Researcher: What surface of the target, nucleoside 2-deoxyribosyltransferase, does this antibody Fv cover? Residues are numbered sequentially along each chain, from these sequences.
Target: MKPTVYLAGPITGTSYDECADWRDQVKMWLAPSIVAYSPLRSKQYLRNETNVKDAYDEFVLSTQRGIYTRDLYDCRTKDLIFVNFLGAQKVSIGTVMEIAWAAAFNKLIVLVMEKEGNIHEHSMLREACPLRAETLEDGLFITKALLLP
Starting binder, heavy then light chain: VH: DVQLQESGPSLVKPSQTLSLTCSVTGDSISTGFWSWIRKFPGNRLEYMGYVAALDSAEYNPSLKSRISITRDTSKNQYYLDLNSVTTEDTATYYCANLFRPYWGQGTLVTVSA VL: DIVLTQSPATLSVTPGNSVSLSCRASQSIRRFLHWYQQKSHESPRLLIKYAKKLVSGIPSRFRGRGRGTRFRLSINSVETEDFGMYFCQQNIIPLPTFGGGTKLEIK

Structure prediction before any mutation:
């Protein structure tokens, strides 16, 4: 079975392209040896959003309950949680919850975040995420080193 | 400030091996994708390949049989070896990291008898 | 392999006029298309990343558009400092490729 990774990071308040582009790139760079799961999978109906909302009640995977349910499932079932906070302008409570879930489930967590000045900097996150990188490509290196022989 | 600096011969004879060094200051090569790119006299750019963590490398298929890109993290340097050169390998050679991004100044290498 | 085809090969323009350069990919590269400028005796300079995102410090007269297989770089009101080579580059897969380039020259 190939190792699995969940791609966590802010979505609400960003454009679809902002939150999807890095996830698509990470997925392509990890393939085929590592399978990455995006919280945006099967949500192509968001592709033109310039400001993604908290919920979209017309789509079952994008209701508040739908988002919560699948995000929790992904954090419970994937081998590693890859978290990207680069460039974040607002605290993403949803992403912080996913980190907390991953920690409680004893998952590997790779945190990609600026060395200093990120709005998410907090002692609790430092304790939960000891495997830290300052660039997306360094996060990819750590992920491969953890999951591949 | 990060600097990438190419060094090596400016003239190589056909059939010989072209060997270049990239010296990196201001950042570590222990992670990331460290590349060689060349520009031919007609202004065409060719991505030659990279070396990355665990000495993993990937090469342009057109060069695969004669190219080697290696690194020495203790010296913070990485290297290009291009075997069996011909006059068609005459180009300006750049070291680069396209993801940070960084580019060297480039060094002209002429392949001539 | 992903082939990038740029056109035209050469574009002659009078300063003050506007131009548009084309890049076509052999298969979809989504938005993973970047534009570089290279002047004589200089290293390439990144202008636009991810098809549309202007790099900090690049003049707003540069604009990128497109996705999938068709991309364009526009320069509104060309200035004398803009003459040189322009390359598109993809990195949707780990081994990047470049387009053949467009030379922008004074008419």
């Amino acid at each position: 079975m190939k190792p699995t990774v969940y791609l966590a990071g802010p979505i609400t308040g960003t454009s679809y392209d902002e939150c999807a582009d890095w996830r698509d790139q990470v997925k392509m760079w990890l393939a085929p040896s590592i399978v990455a799961y995006s919280p945006l999978r099967s949500k192509q109906y968001l592709r033109n959003e310039t400001n993604v909302k908290d919920a979209y009640d017309e789509f079952v995977l994008s209701t508040q309950r739908g988002i919560y349910t699948r995000d929790l499932y992904d954090c419970r079932t994937k081998d590693l949680i890859f978290v990207n906070f680069l460039g974040a302008q607002k605290v993403s409570i949803g992403t912080v919850m996913e980190i907390a879930w991953a920690a409680a489930f004893n998952k590997l967590i790779v945190l990609v975040m600026e060395k200093e000045g990120n709005i998410h900097e907090h002692s609790m996150l430092r304790e939960a995420c000891p495997l830290r990188a300052e660039t997306l490509e360094d996060g990819l290196f750590i992920t491969k080193a953890l999951l591949l022989p | 400030d990060v600097q990438l600096q190419e060094s090596g011969p400016s003239l190589v004879k056909p059939s010989q091996t072209l060997s270049l060094t990239c010296s990196v200051t201001g950042d570590s090569i222990s992670t990331g994708f460290w590349s060689w790119i060349r520009k031919f006299p007609g202004n065409r750019l060719e991505y030659m390949g990279y070396v990355a963590a665990l000495d993993s490398a990937e090469y342009n298929p057109s060069l695969k049989s004669r190219i080697s890109i290696t690194r020495d993290t203790s010296k913070n340097q990485y290297y290009l070896d291009l075997n069996s050169v011909t006059t068609e390998d005459t180009a300006t050679y750049y070291c680069a990291n396209l993801f940070r991004p960084y580019w060297g100044q480039g060094t002209l290498v002429t392949v001539s008898a | 392999d992903i082939v990038l085809t740029q056109s035209p090969a050469t574009l002659s323009v009078t300063p003050g006029n506007s131009v548009s350069l084309s890049c076509r990919a052999s298969q979809s590269i989504r938005r993973f298309l970047h534009w570089y400028q290279q002047k004589s005796h200089e290293s390439p300079r990144l202008l636009i990343k991810y098809a549309k995102k202007l790099v900090s410090g690049i003049p707003s007269r540069f604009r990128g558009r497109g996705r999938g297989t068709r991309f364009r770089l526009s320069i509104n009101s060309v200035e004398t400092e803009d003459f040189g080579m322009y390359f598109c580059q993809q990195n949707i897969i780990p081994l990047p490729t470049f387009g053949g380039g467009t030379k922008l020259e004074i008419k």

Modeller: It covers a largely helical surface, rich in acid but with greasy patches. The heavy chain lies over target Trp29, Glu137, Asp138 and Phe141; the light chain faces target Asp17, Asp21, Asp24 and Gln25. All structures and binding effects discussed here are computed; none is measured.

Researcher: The starting design is the first template. Step one pairs heavy-chain Phe99 to Ala, in CDR-H3, with light-chain Asn91 to Pro, in CDR-L3. Phe99 packs against target Trp29 and Glu137, while Asn91 only grazes Gln25 and Trp29. Is predicted binding preserved, improved or reduced?

Modeller: Reduced, by a large margin in the prediction, so the template stays. Neither new residue has a dependable placement. Alanine gives up a broad aromatic face, which probably hurts beside Trp29, but the proline mutation can't be ruled out as a cause.

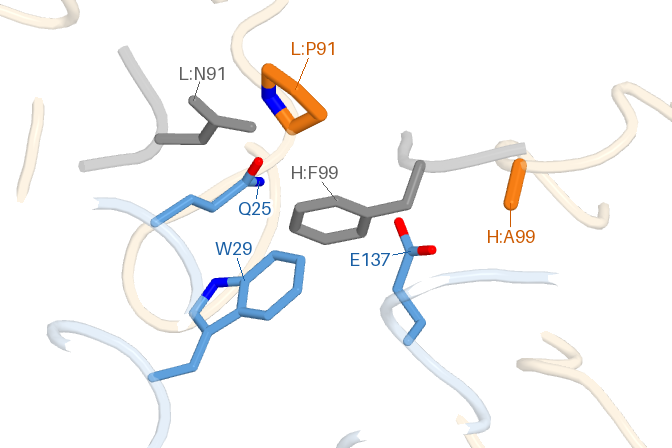
Heavy-chain Phe99 to Ala and light-chain Asn91 to Pro near target Gln25, Trp29 and Glu137, with old side chains gray, new ones orange and target residues blue. Each close-up shows one of several predicted models, with close polar atoms joined by dashes; the description keeps to bonds found in a majority of the models.

Researcher: Next, heavy-chain Ser56 to Phe, in CDR-H2, with light-chain Asn91 to Ser. Ser56 has no steady target contact, and Asn91 still only grazes Gln25 and Trp29. How would the pair change the binder's engagement with the target?

Modeller: It is predicted to strengthen engagement, plainly, and this double mutant becomes the template. Phe56 now packs on target Phe141 and Lys144, and the backbone of Ser91 hydrogen-bonds to Gln25. Light-chain Tyr50 loses its hydrogen bond to Gln25, and Arg31 shifts from Asp17 to Asp21. The likely gain is new aromatic contact where serine offered none, though the two mutations aren't separated.

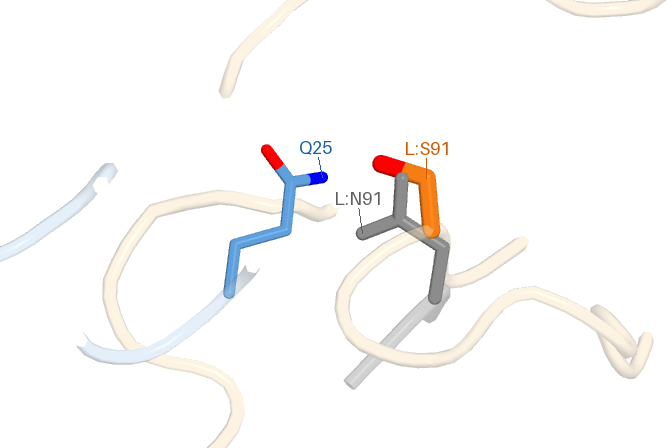
Light-chain Asn91 to Ser beside target Gln25.

Researcher: Say what heavy-chain Ala52 to Leu, in CDR-H2, and light-chain Arg31 to His, in CDR-L1, do to the interaction. Ala52 packs on target Phe141; Arg31 packs on Asp21 and forms a salt bridge with it.

Modeller: They loosen it greatly, by prediction, and the template stands. The model finds no trustworthy pose to read contacts from. Histidine is mostly uncharged at neutral pH, so a weaker attraction to Asp21 is one plausible cause; the bulkier Leu52 is another suspect.

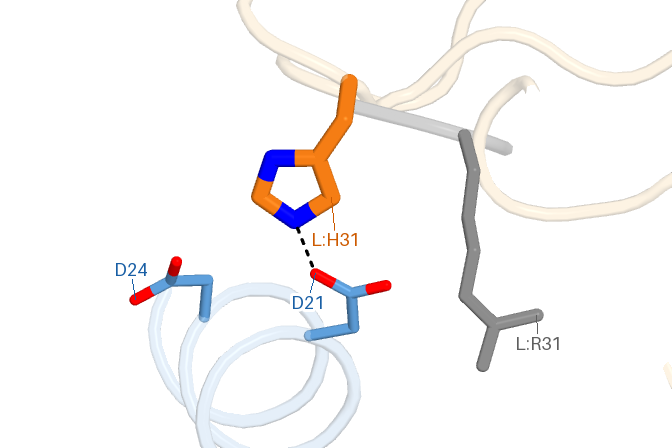
Light-chain Arg31 to His near target Asp21 and Asp24.

Researcher: The same two positions again: heavy-chain Ala52 to Arg and light-chain Arg31 to Leu. The old contacts are unchanged, Ala52 on Phe141 and Arg31 on Asp21. Is this expected to be a worse binder than the template?

Modeller: Yes, much worse in the prediction, and the template is kept. Again no reliable interface emerges. Leucine can't form a salt bridge with Asp21, which probably contributes, but Arg52 changes at the same time.

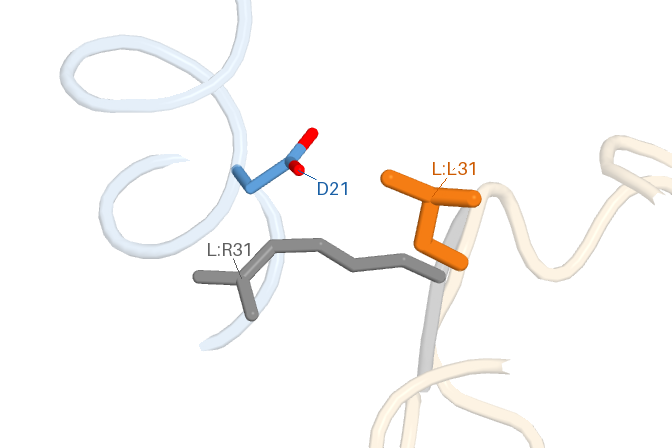
Light-chain Arg31 to Leu, laid onto the earlier design's pose, beside target Asp21.

Researcher: Now two mutations in CDR-H2: heavy-chain Tyr50 to Leu and Leu54 to Ile. Tyr50 only brushes target Phe141, while Leu54 packs on Ala145. Does the pair reduce the predicted affinity?

Modeller: Yes, it reduces it sharply, and the template doesn't change. The binder's placement becomes uncertain. The old contacts don't explain so large a drop: one was slight, and isoleucine is as greasy as leucine and the same size.

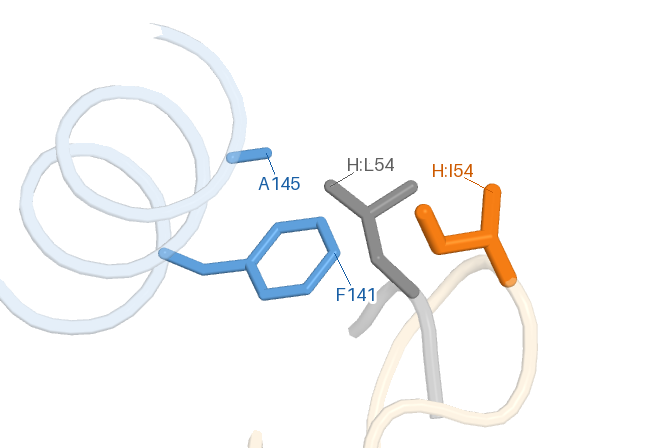
Heavy-chain Leu54 to Ile near target Phe141 and Ala145.

Researcher: On the light chain, take Arg31 to Gly with Ile92 to Asp, in CDR-L3. Arg31 holds its salt bridge to target Asp21. Ile92 packs on Met28, and its backbone hydrogen-bonds to Trp29. Is predicted binding preserved, improved or reduced?

Modeller: Reduced, and heavily, so the template remains. No new contact can be read with confidence. One mutation removes a positive charge and the other adds a negative one, a poor match for an acidic surface, though their shares can't be told apart.

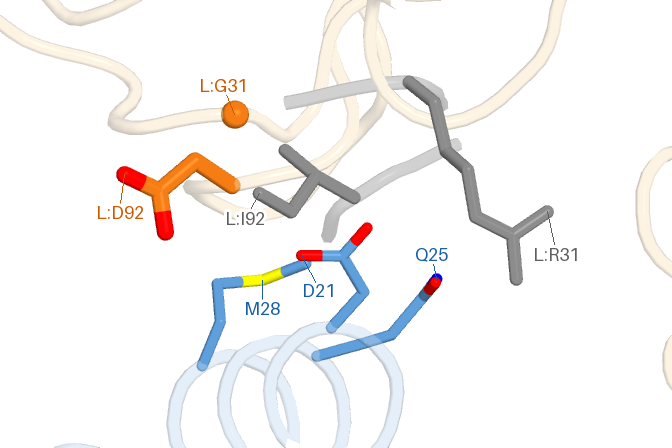
Light-chain Arg31 to Gly and Ile92 to Asp near target Asp21, Gln25 and Met28.

Researcher: How would heavy-chain Thr31 to Glu, in CDR-H1, plus light-chain Arg30 to Lys, in CDR-L1, change engagement? Thr31 packs on target Asp138. Arg30 forms salt bridges with Asp17, Asp21 and Asp24.

Modeller: They are predicted to weaken it severely, leaving the template as it was. The model can't settle the complex. Glutamate facing Asp138 sets like charges against each other, the likelier problem, since lysine at least keeps its positive charge.

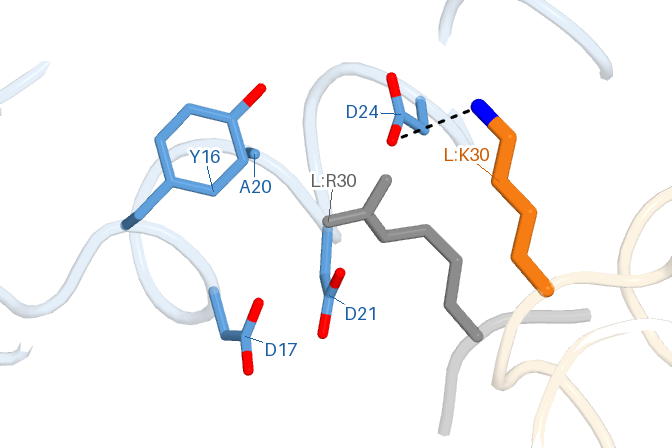
Light-chain Arg30 to Lys near target Tyr16, Asp17, Ala20, Asp21 and Asp24.

Researcher: Say what light-chain Arg31 to Tyr and Ile93 to Val, in CDR-L3, do to the interaction. Arg31 pairs with target Asp21, and Ile93 packs on Met28.

Modeller: The predicted interaction loosens drastically, and the template carries on. No dependable contacts replace the old ones. Tyrosine is large and polar but uncharged, so the lost salt bridge is a reasonable suspect; valine's slightly smaller side chain may also matter.

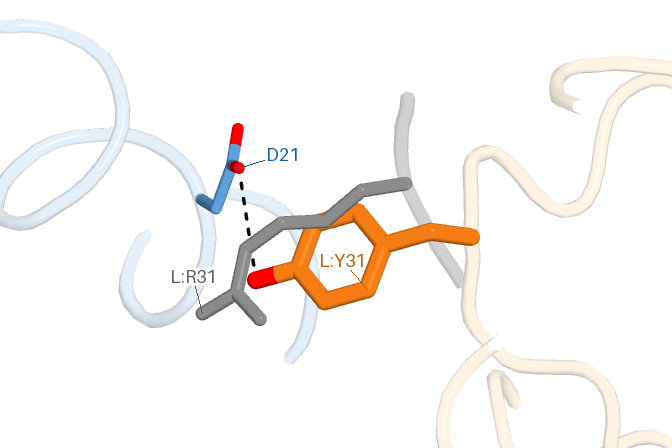
Light-chain Arg31 to Tyr beside target Asp21.

Researcher: Next, heavy-chain Phe56 to Tyr with light-chain Phe32 to Leu, in CDR-L1. Phe56 packs on target Phe141 and Lys144; Phe32 packs on Asp21 and Gln25. Would this bind worse than the template?

Modeller: Yes, far worse, according to the prediction, so the template holds. Neither replacement has a clear position. Leucine lacks the ring that Phe32 lays on the target, a possible cause, but the tyrosine mutation is not cleared.

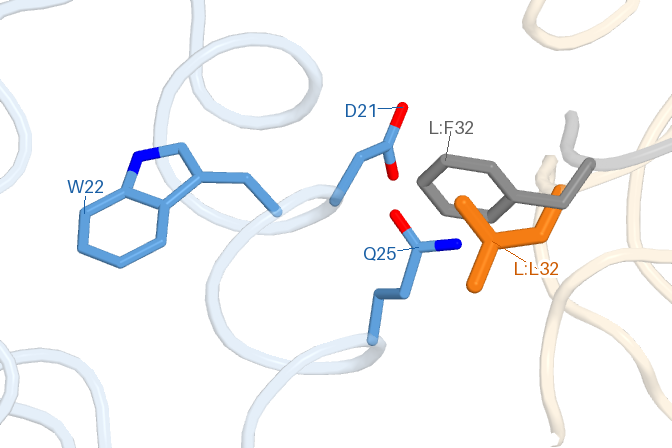
Light-chain Phe32 to Leu near target Asp21, Trp22 and Gln25.

Researcher: Two heavy-chain mutations now: Gly32 to Ser, in CDR-H1, and Ala53 to Val, in CDR-H2. Gly32 grazes target Asp138, and Ala53 packs on Phe141. Do they reduce the predicted affinity?

Modeller: No, they leave it about as it is, and the template is not replaced. Ser32 hydrogen-bonds to Glu137 and, through its backbone, to Asp138; Val53 still packs on Phe141. Meanwhile Leu54 loses Ala145, Phe56 loses Lys144, and light-chain Ile93 loses Met28. The gains and losses may roughly cancel.

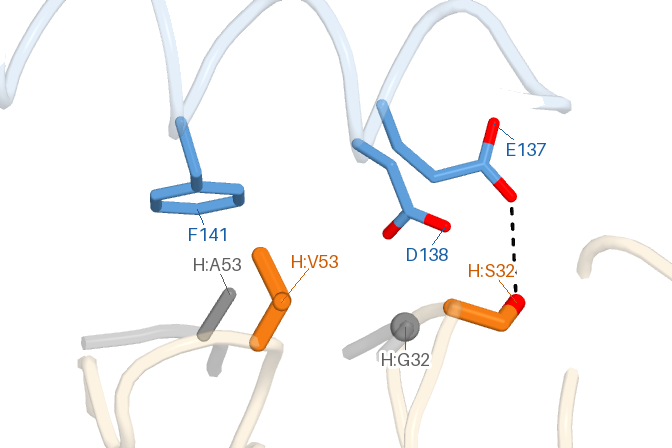
Heavy-chain Gly32 to Ser and Ala53 to Val near target Glu137, Asp138 and Phe141.

Researcher: Back to CDR-L1, with light-chain Arg31 to Phe and Phe32 to Leu together. Arg31 pairs with target Asp21, and Phe32 packs on Asp21 and Gln25. Is predicted binding preserved, improved or reduced?

Modeller: Reduced, again by a wide margin, and the template stays put. The predicted complex has no firm arrangement. The pair moves a ring to position 31 but removes the positive charge there, which probably suits Asp21 poorly.

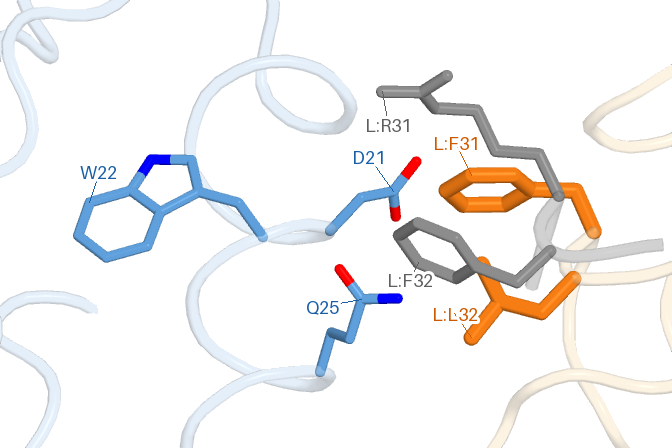
Light-chain Arg31 to Phe and Phe32 to Leu, laid onto the earlier design's pose, near target Asp21, Trp22 and Gln25.

Researcher: How would heavy-chain Leu54 to Phe and light-chain Ile93 to Tyr change engagement? Leu54 packs on target Ala145, and Ile93 on Met28.

Modeller: They are predicted to strengthen it by a large margin, and the pair joins the template. Phe54 reaches Phe141, Ile142 and Ala145, while Tyr93 stays on Met28. Phe56 also gains Ala145, though Ala53 loses Phe141, and light-chain Arg30 and Arg67 each lose some packing. The larger, greasy Phe54 probably helps by covering more of this patch, but Tyr93 may share the credit.

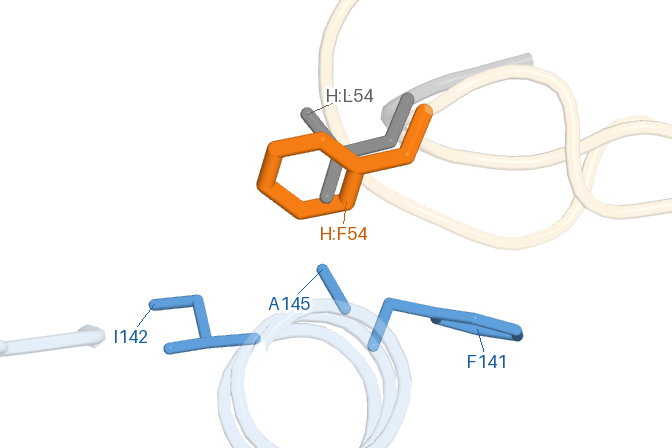
Heavy-chain Leu54 to Phe near target Phe141, Ile142 and Ala145.

Researcher: Say what heavy-chain Tyr50 to Arg and light-chain Ser91 to Asp do to the interaction. Tyr50 now packs on target Phe141, and the backbone of Ser91 hydrogen-bonds to Gln25 and Trp29.

Modeller: They loosen it badly in the prediction, and the template survives. Arg50 finds no steady contact. Asp91 keeps both backbone bonds and adds a side-chain hydrogen bond to Gln25. Elsewhere, Thr31 loses Asp138, Phe54 loses Ile142 and Phe56 loses Ala145. Swapping an aromatic ring for a charge beside Phe141 is the likelier fault, though a new acid near an acidic surface may add to it.

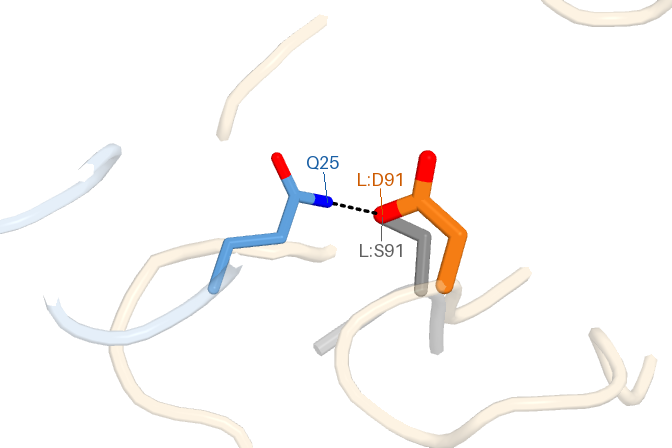
Light-chain Ser91 to Asp beside target Gln25.

Researcher: Next, light-chain Arg31 to Lys with Ile92 to Tyr. Arg31 now packs on target Asp17 and has salt bridges to Asp17 and Asp21. Ile92 lightly touches Asp24, Gln25, Met28 and Trp29. Is the result a worse binder than the template?

Modeller: No, it is predicted to bind about the same, so the template is retained. Lys31 packs on Asp21 without a salt bridge, while Arg67 gains one there. Tyr92 packs on Asp24, Gln25 and Met28, and its backbone hydrogen-bonds to Trp29. Lysine keeps the positive charge, which may be why this mutation at position 31 is tolerated.

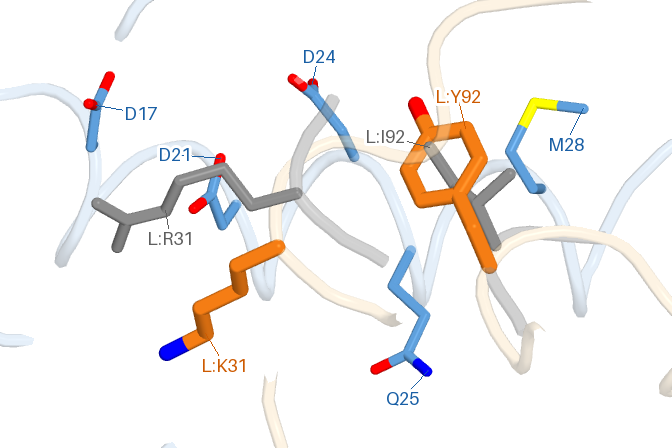
Light-chain Arg31 to Lys and Ile92 to Tyr near target Asp17, Asp21, Asp24, Gln25 and Met28.

Researcher: Now heavy-chain Phe33 to Val, in CDR-H1, with Ala53 to Leu. Phe33 packs on target Glu137 and Phe141; Ala53 barely meets Phe141. Does the pair reduce the predicted affinity?

Modeller: No, it raises it, plainly though not hugely, and the pair enters the template. Val33 keeps both of the old contacts despite its smaller size. Leu53 packs on Asp138, Phe141 and Ile142, so its added greasy surface is the likelier source of the gain.

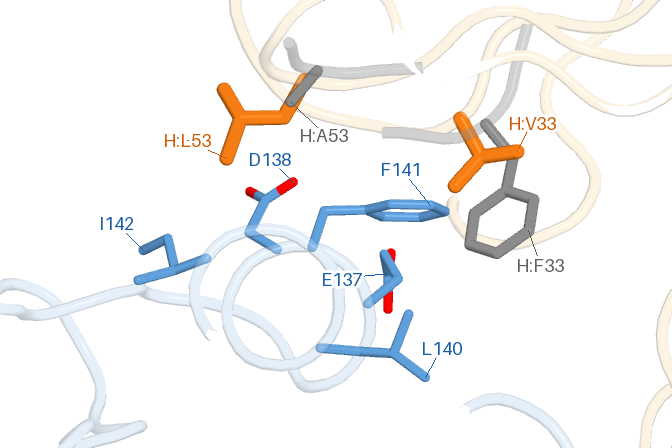
Heavy-chain Phe33 to Val and Ala53 to Leu near target Glu137, Asp138, Leu140, Phe141 and Ile142.

Researcher: Which design ends up best, and what does it carry?

Modeller: This last template is the best overall, predicted to bind far better than the start. It carries heavy-chain Val33, Leu53, Phe54 and Phe56, and light-chain Ser91 and Tyr93.
Final binder, heavy then light chain: VH: DVQLQESGPSLVKPSQTLSLTCSVTGDSISTGVWSWIRKFPGNRLEYMGYVALFDFAEYNPSLKSRISITRDTSKNQYYLDLNSVTTEDTATYYCANLFRPYWGQGTLVTVSA VL: DIVLTQSPATLSVTPGNSVSLSCRASQSIRRFLHWYQQKSHESPRLLIKYAKKLVSGIPSRFRGRGRGTRFRLSINSVETEDFGMYFCQQSIYPLPTFGGGTKLEIK

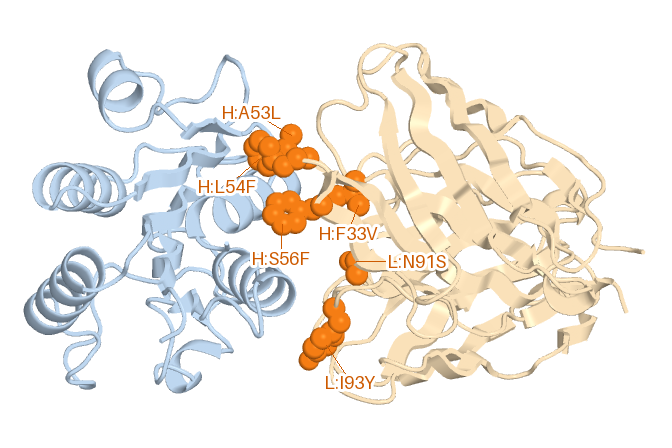
The whole final complex, target pale blue and binder pale orange, with side chains that differ from the start shown as orange spheres.

Researcher: So what does this target want from a binder?

Modeller: The predictions favor two kinds of contact. Over target Phe141, Ile142 and Ala145, they favor greasy bulk from CDR-H2: leucine at heavy-chain 53 and phenylalanine at 54 and 56. Tyr50 and Phe99 look worth keeping for their aromatic faces, and valine is enough at 33. Position 52 seems best left as alanine, though both larger replacements came alongside the loss of Arg31.

Over target Asp17, Asp21 and Asp24, they favor positive charge at light-chain 30 and 31. Every uncharged replacement of Arg31 fared far worse, always with a partner mutation, while lysine held. Phe32 looks worth keeping too, since leucine failed there twice, also in company. In CDR-L3, serine suits 91, isoleucine or tyrosine serves at 92, and tyrosine works at 93 against Met28.

What to avoid is added acid: each design with a new glutamate or aspartate, at heavy-chain 31 or light-chain 91 or 92, was predicted to be much worse. Each of those also carried a second mutation, so that lesson is a strong hint, not proof.